Substitutions in an antibody Fv designed against large ribosomal subunit protein uL23

The target was bacterial large ribosomal subunit protein uL23.

Target sequence: MSKHPYQILDRPLLTERATDRQTMARPQYTFKVAVDSNKVEIRRAIEQAFNVRVVGVNTVMVKGKRKRLRTAKLGRRPDWKKAIVTLAEGDSINLI

Starting Fv, numbered sequentially along each chain (H: heavy, L: light; target residues carry no prefix): VH: QVQLVESGGVVVQPGGSLRLSCAASGFTVSKYNMHWVRQAPGKGLEWVSLILANKGGTHYSDSVKGRFTISRDNSKNSLYLQMNSLRTEDTALYYCAKGYSSIYLLLVMNAWGQGTLVTVSS VL: QSVLTQPPSASGTPGQRVTISCSGSSANDEDDDVNWYQHLPGTAPKLLIYSNNKRASGVPDRFSGSKSGTSASLAISGLQSEDEADYYCAASENMFSAVFGGGTKLTVL

A model of the two together, with the target as the first chain:
Amino acid sequence: MSKHPYQILDRPLLTERATDRQTMARPQYTFKVAVDSNKVEIRRAIEQAFNVRVVGVNTVMVKGKRKRLRTAKLGRRPDWKKAIVTLAEGDSINLI
Amino acid sequence: QVQLVESGGVVVQPGGSLRLSCAASGFTVSKYNMHWVRQAPGKGLEWVSLILANKGGTHYSDSVKGRFTISRDNSKNSLYLQMNSLRTEDTALYYCAKGYSSIYLLLVMNAWGQGTLVTVSS
Amino acid sequence: QSVLTQPPSASGTPGQRVTISCSGSSANDEDDDVNWYQHLPGTAPKLLIYSNNKRASGVPDRFSGSKSGTSASLAISGLQSEDEADYYCAASENMFSAVFGGGTKLTVL
């Protein structure tokens, strides 16, 4: 029934705005997640893995970037899913 | 001045239990991700377990999941590994390792102890 | 299941440049960072390189790291006798667990 957090969470994403979001009263963190995951699964995975309370999850499908292949043909990286996770006030994942 | 000193490694029978300790100095254990890593005789390094900074969770390699428990005691500035249901393949030199506090360097281990030897044999 | 493959041994003479490779399986993608550790048996392991190419504090600049795709490399220039040690690459297996390469024993001839 429930997926393991390792099946849902790929890695944290550091963006130019990530530091600002982490210092908010309700901190936000950005993750690369499994494309077939939903907000309920992502919330549970974060709460289970980090022992925090999640009050919001927003997801974005990100188009894979084009790349030039060795044959001069254009290729494309796979699409991927980004999650922006909001924690309850008083919780934190990153101390800095 | 960061220092990690492991202790508690002994000879133990299969199926037995053992608790390893890691005394830390020069930093506050709860502020950093902390790891256990082991090295079996004649083998390479194998990651065992992680406890995240602050109230963060605990994580384990598949080889020890359900048998080993990582914990810390902030009053003693110490890290522990409780090892239950020990098997002969758990025989290894066990290292305590300090990480960073950032999730972006979560699996980077920037200071290590000297290790404590656990031997599981009948 | 992620596997990091290193040559079991490498050698060089003092003053030479030596490289040690670390190849991931297809499960270790191009975006996974690789870290490098030096281990002299009987002592604590030491972080050399993190985030593919960043030197840890106190590590001489003759140690360098690089990564291309799923393949990483540790380079040691100006090889010295004290560089004789075991070298391990490491990467994430998943977000919360690490995997080490099998290690490379470097001999300085």

All structures and outcomes below were computed, and no statement about binding was tested by experiment.

(1) H:Leu52 to Arg in CDR-H2, combined with L:Phe96 to Leu in CDR-L3, scored far below the starting design, which remained the working design. H:Leu52 had rested on Phe50, and the ring of L:Phe96 had lain against Tyr6, Leu9, Ala49 and Phe50. The mutant could not be placed reliably on the target. A charge beside this hydrophobic patch and a smaller side chain within it were both plausible liabilities, but their effects could not be separated.

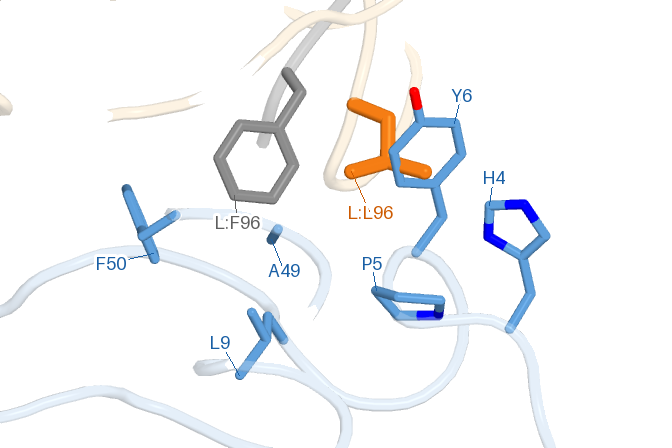
L:Phe96 to Leu, overlaid on the earlier design's pose near Tyr6, Leu9, Ala49 and Phe50, with the old side chain gray, the new one orange and target residues blue. The close-ups each come from a single predicted structure, whose polar contacts are dashed; the text goes by what most predictions agree on, which may be fewer bonds.

(2) L:Asp31 to Glu in CDR-L1 scored level with the working design and was not retained. Both residues made a backbone hydrogen bond to Arg11, and the longer glutamate added a salt bridge with Lys32. That ion pair brought no evident benefit, perhaps because its attraction was offset by the cost of desolvating and ordering flexible, charged side chains.

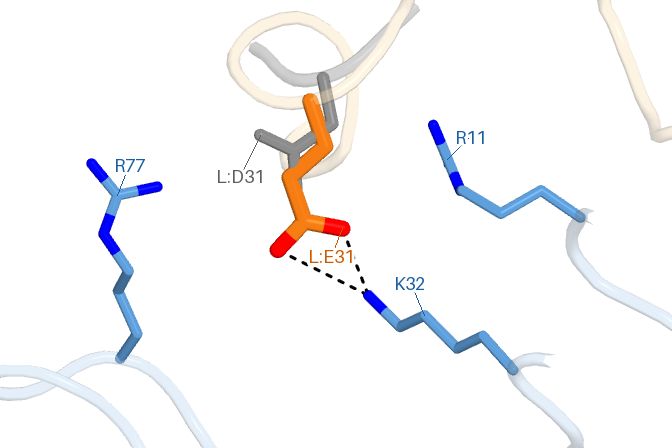
L:Asp31 to Glu, shown with Arg11, Lys32 and Arg77.

(3) With H:Ser101 to Met in CDR-H3 and L:Met95 to Ala in CDR-L3, the mutant scored far below the working design and was discarded. The serine had touched Leu95 near the target's C terminus. The methionine had spanned Asp10, Arg11, Pro12, Phe31 and Phe50, linking strand residues to a helix. No dependable binding geometry was predicted for the mutant. Alanine could hardly have filled the same space, although crowding by the new H:Met101 may also have contributed.

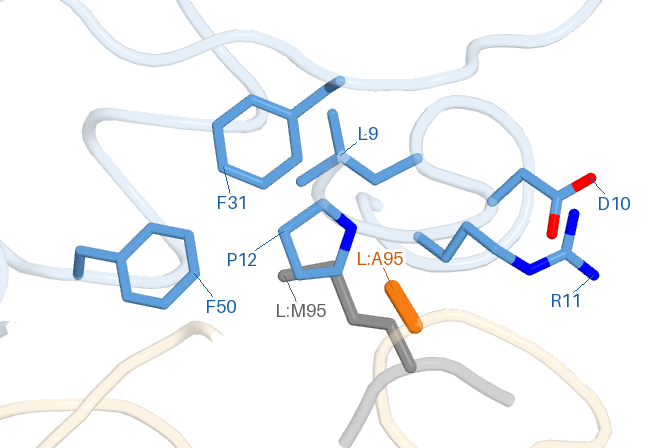
L:Met95 to Ala, shown with Leu9, Asp10, Arg11, Pro12, Phe31 and Phe50.

(4) The pairing of H:Asn54 to Gly in CDR-H2 with L:Asp29 to Ser in CDR-L1 scored above the working design and replaced it. The asparagine had packed against Leu95, which glycine only grazed. The aspartate had formed a salt bridge with Arg11 while lying close to the like charge of Asp10, whereas serine made no persistent contact. Elsewhere, H:Lys55 came to rest against Asn51. Greater backbone freedom in CDR-H2 or relief of charge repulsion could have explained the gain, and this mutant alone did not distinguish them.

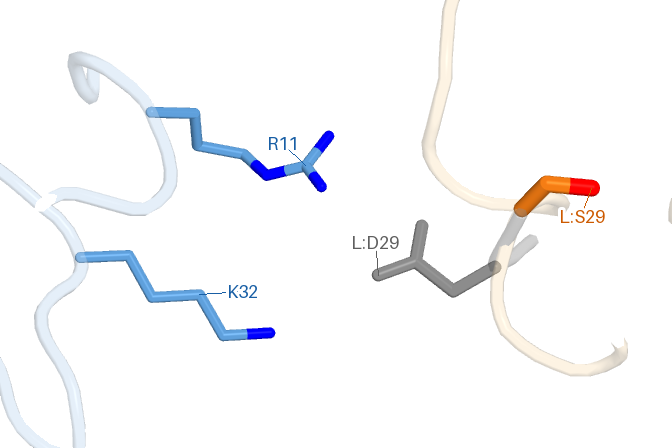
L:Asp29 to Ser, shown with Arg11 and Lys32.

(5) H:Leu52 to Gln scored below the working design, so leucine was kept. Glutamine still lay against Phe50, and CDR-H3 gained contacts: H:Ser102 hydrogen-bonded to the Leu95 backbone, H:Ile103 made a main-chain hydrogen bond with Asn94, and H:Tyr104 touched Leu95. These additions did not rescue the mutant. A polar amide was probably a poorer partner for the Phe50 ring than a branched hydrocarbon.

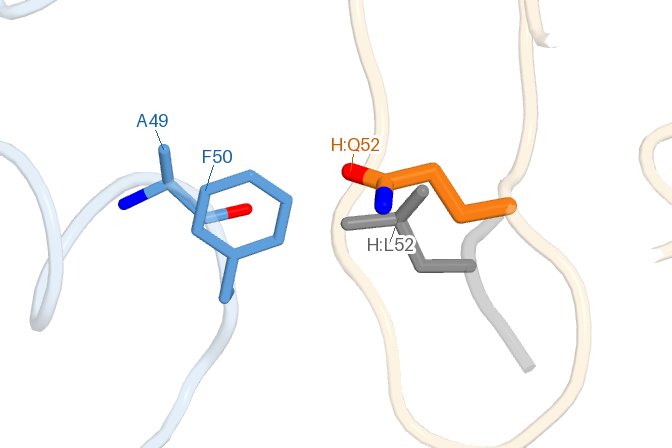
H:Leu52 to Gln, shown with Ala49 and Phe50.

(6) The mutant carrying H:Gly54 to Trp scored below the working design and was set aside. The indole packed against Leu95, restoring a contact that glycine had all but lost. Since asparagine had also made that contact in an earlier, lower-scoring design, touching Leu95 from here seemed to be worth little. The loop may instead have benefited from the compactness or conformational freedom of glycine.

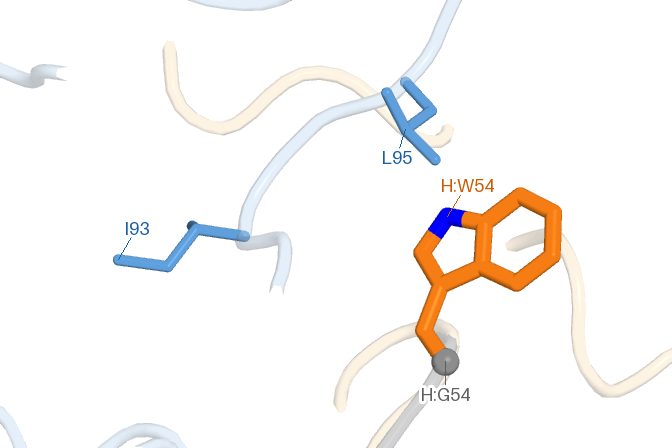
H:Gly54 to Trp, shown with Ile93 and Leu95.

(7) Two CDR-H2 substitutions, H:Leu52 to Gly and H:His59 to Ile, together scored far below the working design and were dropped. Glycine gave up the contact with Phe50. Histidine had packed on Ala49 and hydrogen-bonded to both Tyr6 and the Ala49 backbone, while isoleucine, with no polar side-chain atoms, merely leaned on Tyr6. H:Tyr104 also lost its hydrogen bond to the Leu13 backbone, although L:Met95 gained packing on Leu9 and a main-chain bond with Asp10. The lost packing and the lost hydrogen bonds could each have accounted for the decline.

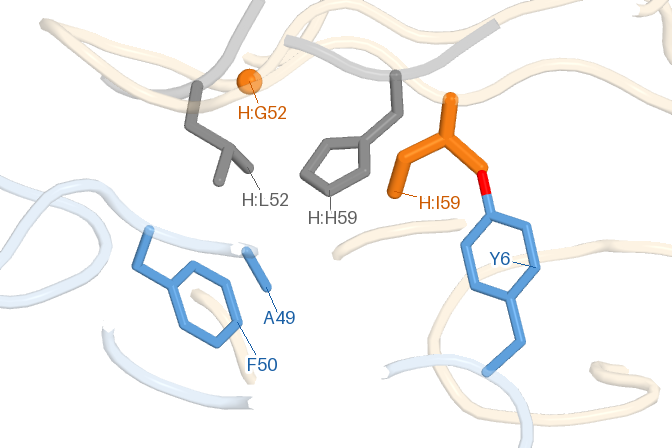
H:His59 to Ile and H:Leu52 to Gly, shown with Tyr6, Ala49 and Phe50.

(8) H:Leu52 to Tyr scored below the working design, which was left unchanged. Tyrosine packed on Phe50 just as leucine had, so the contacts offered no explanation. Considered alongside the glutamine mutant, the result suggested that this site suited a medium-sized, wholly nonpolar side chain.

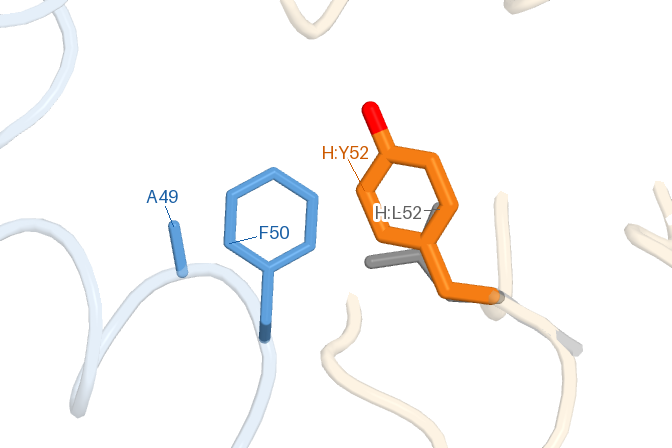
H:Leu52 to Tyr, shown with Ala49 and Phe50.

(9) When H:Tyr104 in CDR-H3 was changed to Val, the mutant scored below the working design and was not pursued. Tyrosine had covered Pro12, Leu13 and Leu14 and hydrogen-bonded to the Leu13 backbone and to Gln22. Valine made none of these contacts and touched Leu95 instead, while H:Ser102 met Ile96 and H:Ile103 formed a main-chain bond with Asn94. Contacts with the target's tail apparently could not substitute for a side chain offering both a broad nonpolar face and a hydroxyl.

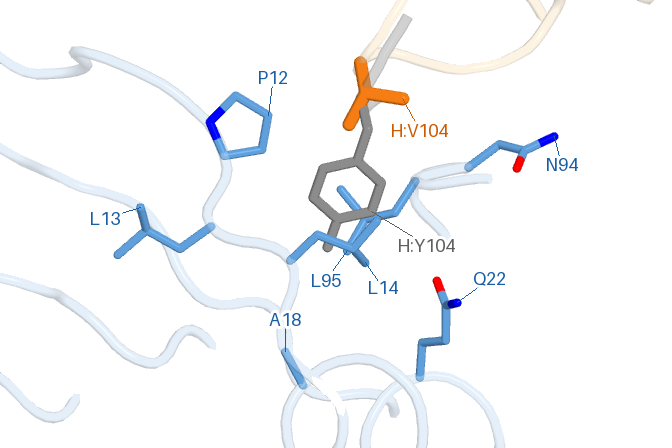
H:Tyr104 to Val, shown with Pro12, Leu13, Leu14, Ala18, Gln22, Asn94 and Leu95.

(10) L:Ser97 to Ile in CDR-L3 scored above the working design and was carried forward. Serine had had no lasting contact with the target, whereas isoleucine packed against Tyr6, a helical residue already engaged by L:Asn94 and L:Phe96. The branched side chain probably extended the nonpolar cover of that ring without sacrificing an existing interaction.

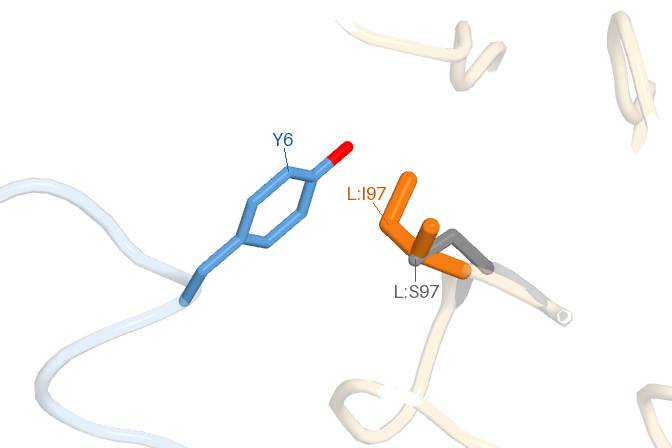
L:Ser97 to Ile, shown with Tyr6.

(11) The CDR-H2 mutant H:Gly57 to Ala scored above the working design and took its place. Glycine had only brushed Ala49, Phe50 and Asn51, but alanine packed against Phe50. H:Lys55 lost a contact with Val52, evidently at a tolerable cost. The added methyl group likely filled a small gap beside the aromatic ring, and may also have steadied the loop.

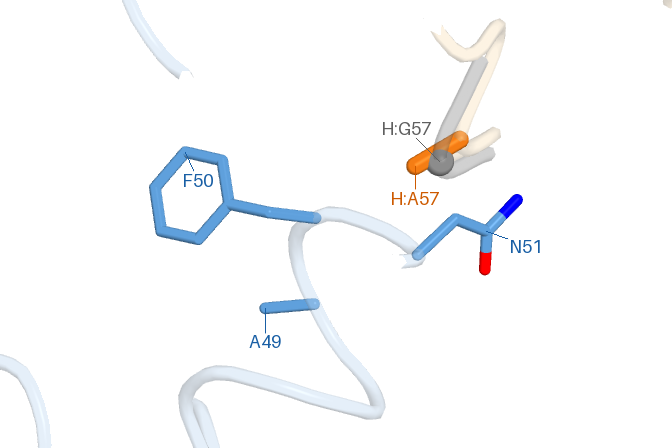
H:Gly57 to Ala, shown with Ala49, Phe50 and Asn51.

(12) The reversion L:Ser29 to Asp scored about even with the working design, and serine stayed. By this stage the serine was hydrogen-bonded to Arg11. Aspartate exchanged that bond for a salt bridge but again lay near Asp10, and H:Ala53 lost its contact with Leu95. Attraction and repulsion may have roughly cancelled. This pointed to H:Gly54 as the likelier source of the gain in mutant 4, although the surrounding sequence had since changed.

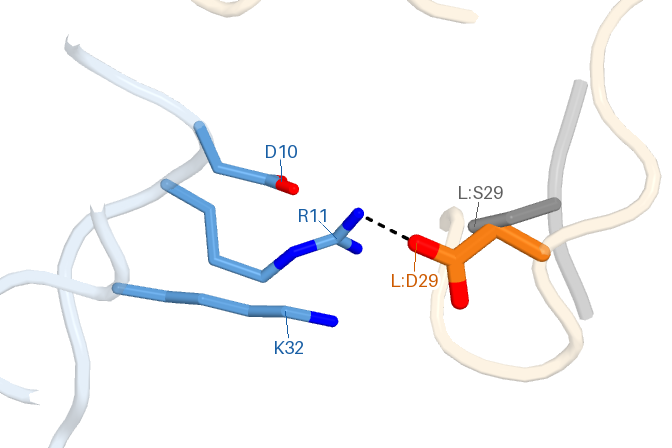
L:Ser29 to Asp, shown with Asp10, Arg11 and Lys32.

(13) H:Gly56 to Ala in CDR-H2, together with H:Tyr104 to Arg, scored below the working design, and neither was adopted. Neither residue at H:56 engaged the target consistently. Arginine kept the contact with Leu14 but lost Pro12, Leu13 and the hydrogen bond to Gln22. Contacts along the tail also shifted: H:Ala53 and H:Ser101 left Leu95, H:Ser102 bonded to its backbone and touched Ile96, and H:Ile103 made a main-chain bond with Asn94. The resemblance to mutant 9 implicated the missing tyrosine, but a conformational cost from H:Ala56 could not be excluded.

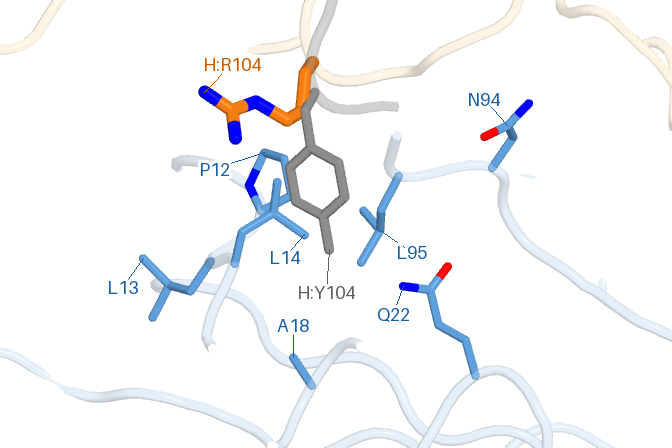
H:Tyr104 to Arg, shown with Pro12, Leu13, Leu14, Ala18, Gln22, Asn94 and Leu95.

(14) A mutant combining H:Ala57 to Val with H:Ser101 to Ala scored below the working design and was abandoned. Valine reached Ala49 and Asn51 as well as Phe50, and H:Lys55 gained a hydrogen bond to the Asn51 backbone. However, H:His59 lost its bond to the Ala49 backbone, and L:Met95 no longer touched Asp10. H:Ala101 gave up the serine's contact with Leu95 and only skimmed Asn94. Valine may have been bulky enough to displace its neighbours, but the change at H:101 remained a possible cause.

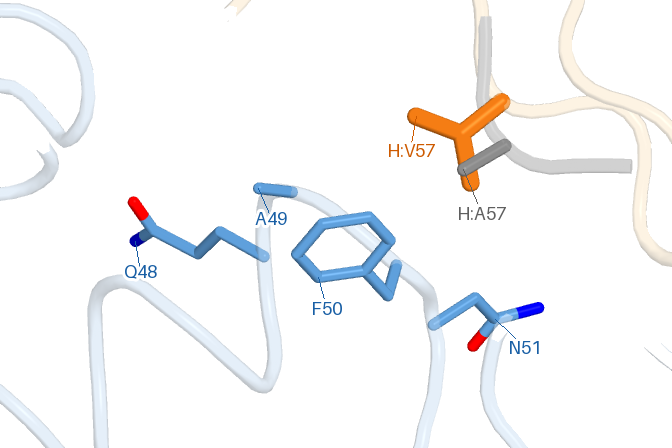
H:Ala57 to Val, shown with Gln48, Ala49, Phe50 and Asn51.

(15) H:Ala53 to Gly in CDR-H2 scored on a par with the working design, which kept its alanine. Removing the methyl group reduced packing on Leu95 to a glancing touch. As at the adjacent position, contact with this leucine appeared to contribute little.

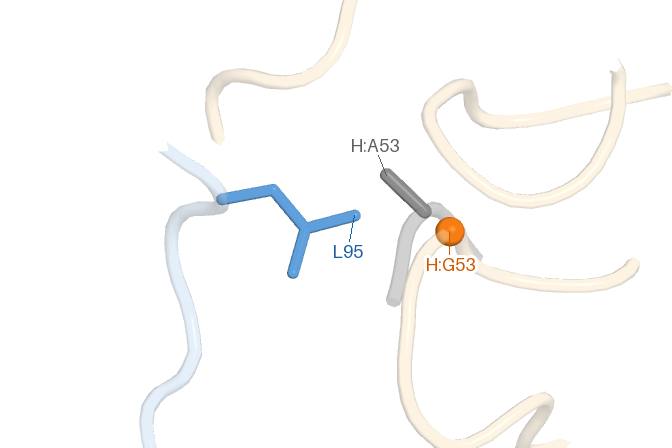
H:Ala53 to Gly, shown with Leu95.

(16) L:Phe96 to Tyr scored far below the working design and was rejected. Both rings packed against Tyr6, Leu9, Ala49 and Phe50, so the contact pattern did not account for the difference. One plausible reading was that the hydroxyl entered a snug, nonpolar pocket where it lacked room or a hydrogen-bonding partner.

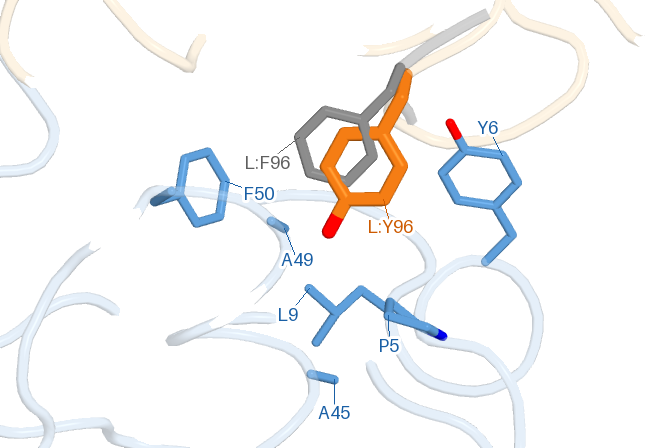
L:Phe96 to Tyr, shown with Pro5, Tyr6, Leu9, Ala45, Ala49 and Phe50.

The best design overall was mutant 11, which carried H:Asn54 to Gly, H:Gly57 to Ala, L:Asp29 to Ser and L:Ser97 to Ile. It scored far above the starting design, and its interface was predicted with confidence.

Final sequence: VH: QVQLVESGGVVVQPGGSLRLSCAASGFTVSKYNMHWVRQAPGKGLEWVSLILAGKGATHYSDSVKGRFTISRDNSKNSLYLQMNSLRTEDTALYYCAKGYSSIYLLLVMNAWGQGTLVTVSS VL: QSVLTQPPSASGTPGQRVTISCSGSSANSEDDDVNWYQHLPGTAPKLLIYSNNKRASGVPDRFSGSKSGTSASLAISGLQSEDEADYYCAASENMFIAVFGGGTKLTVL

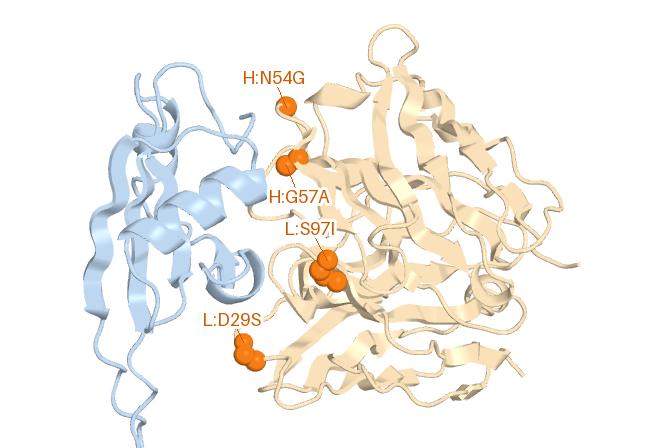
The whole final complex, with the target pale blue, the binder pale orange and side chains differing from the start shown as orange spheres.

The predictions favored closely fitted nonpolar side chains around Tyr6, Leu9, Ala49 and Phe50: phenylalanine at L:96, leucine at H:52, alanine at H:57 and isoleucine at L:97. H:His59 bordered this patch with hydrogen bonds to Tyr6 and the Ala49 backbone, and L:Met95 connected it to Pro12 and Phe31, although both were changed only in double mutants. H:Ile103, which was never varied, packed on Pro12, Phe31 and Ile93. At H:104 the predictions preferred tyrosine, whose ring covered Pro12 to Leu14 and whose hydroxyl suited the polar Gln22. Glycine was the favored residue at H:54.

At the charged edge, L:Glu30, L:Asp31 and L:Asp32 paired with Arg77, Lys32 and Arg11, respectively, and H:Lys55 paired with Asp91. Adding a salt bridge from L:29 or L:31 gave no predicted advantage, and contact with Leu95 from H:53 or H:54 seemed dispensable. The predictions disfavored a hydroxyl on the L:96 ring, polar or larger residues at H:52, bulk at H:54, and trading the H:Tyr104 contacts for contacts with the target's tail.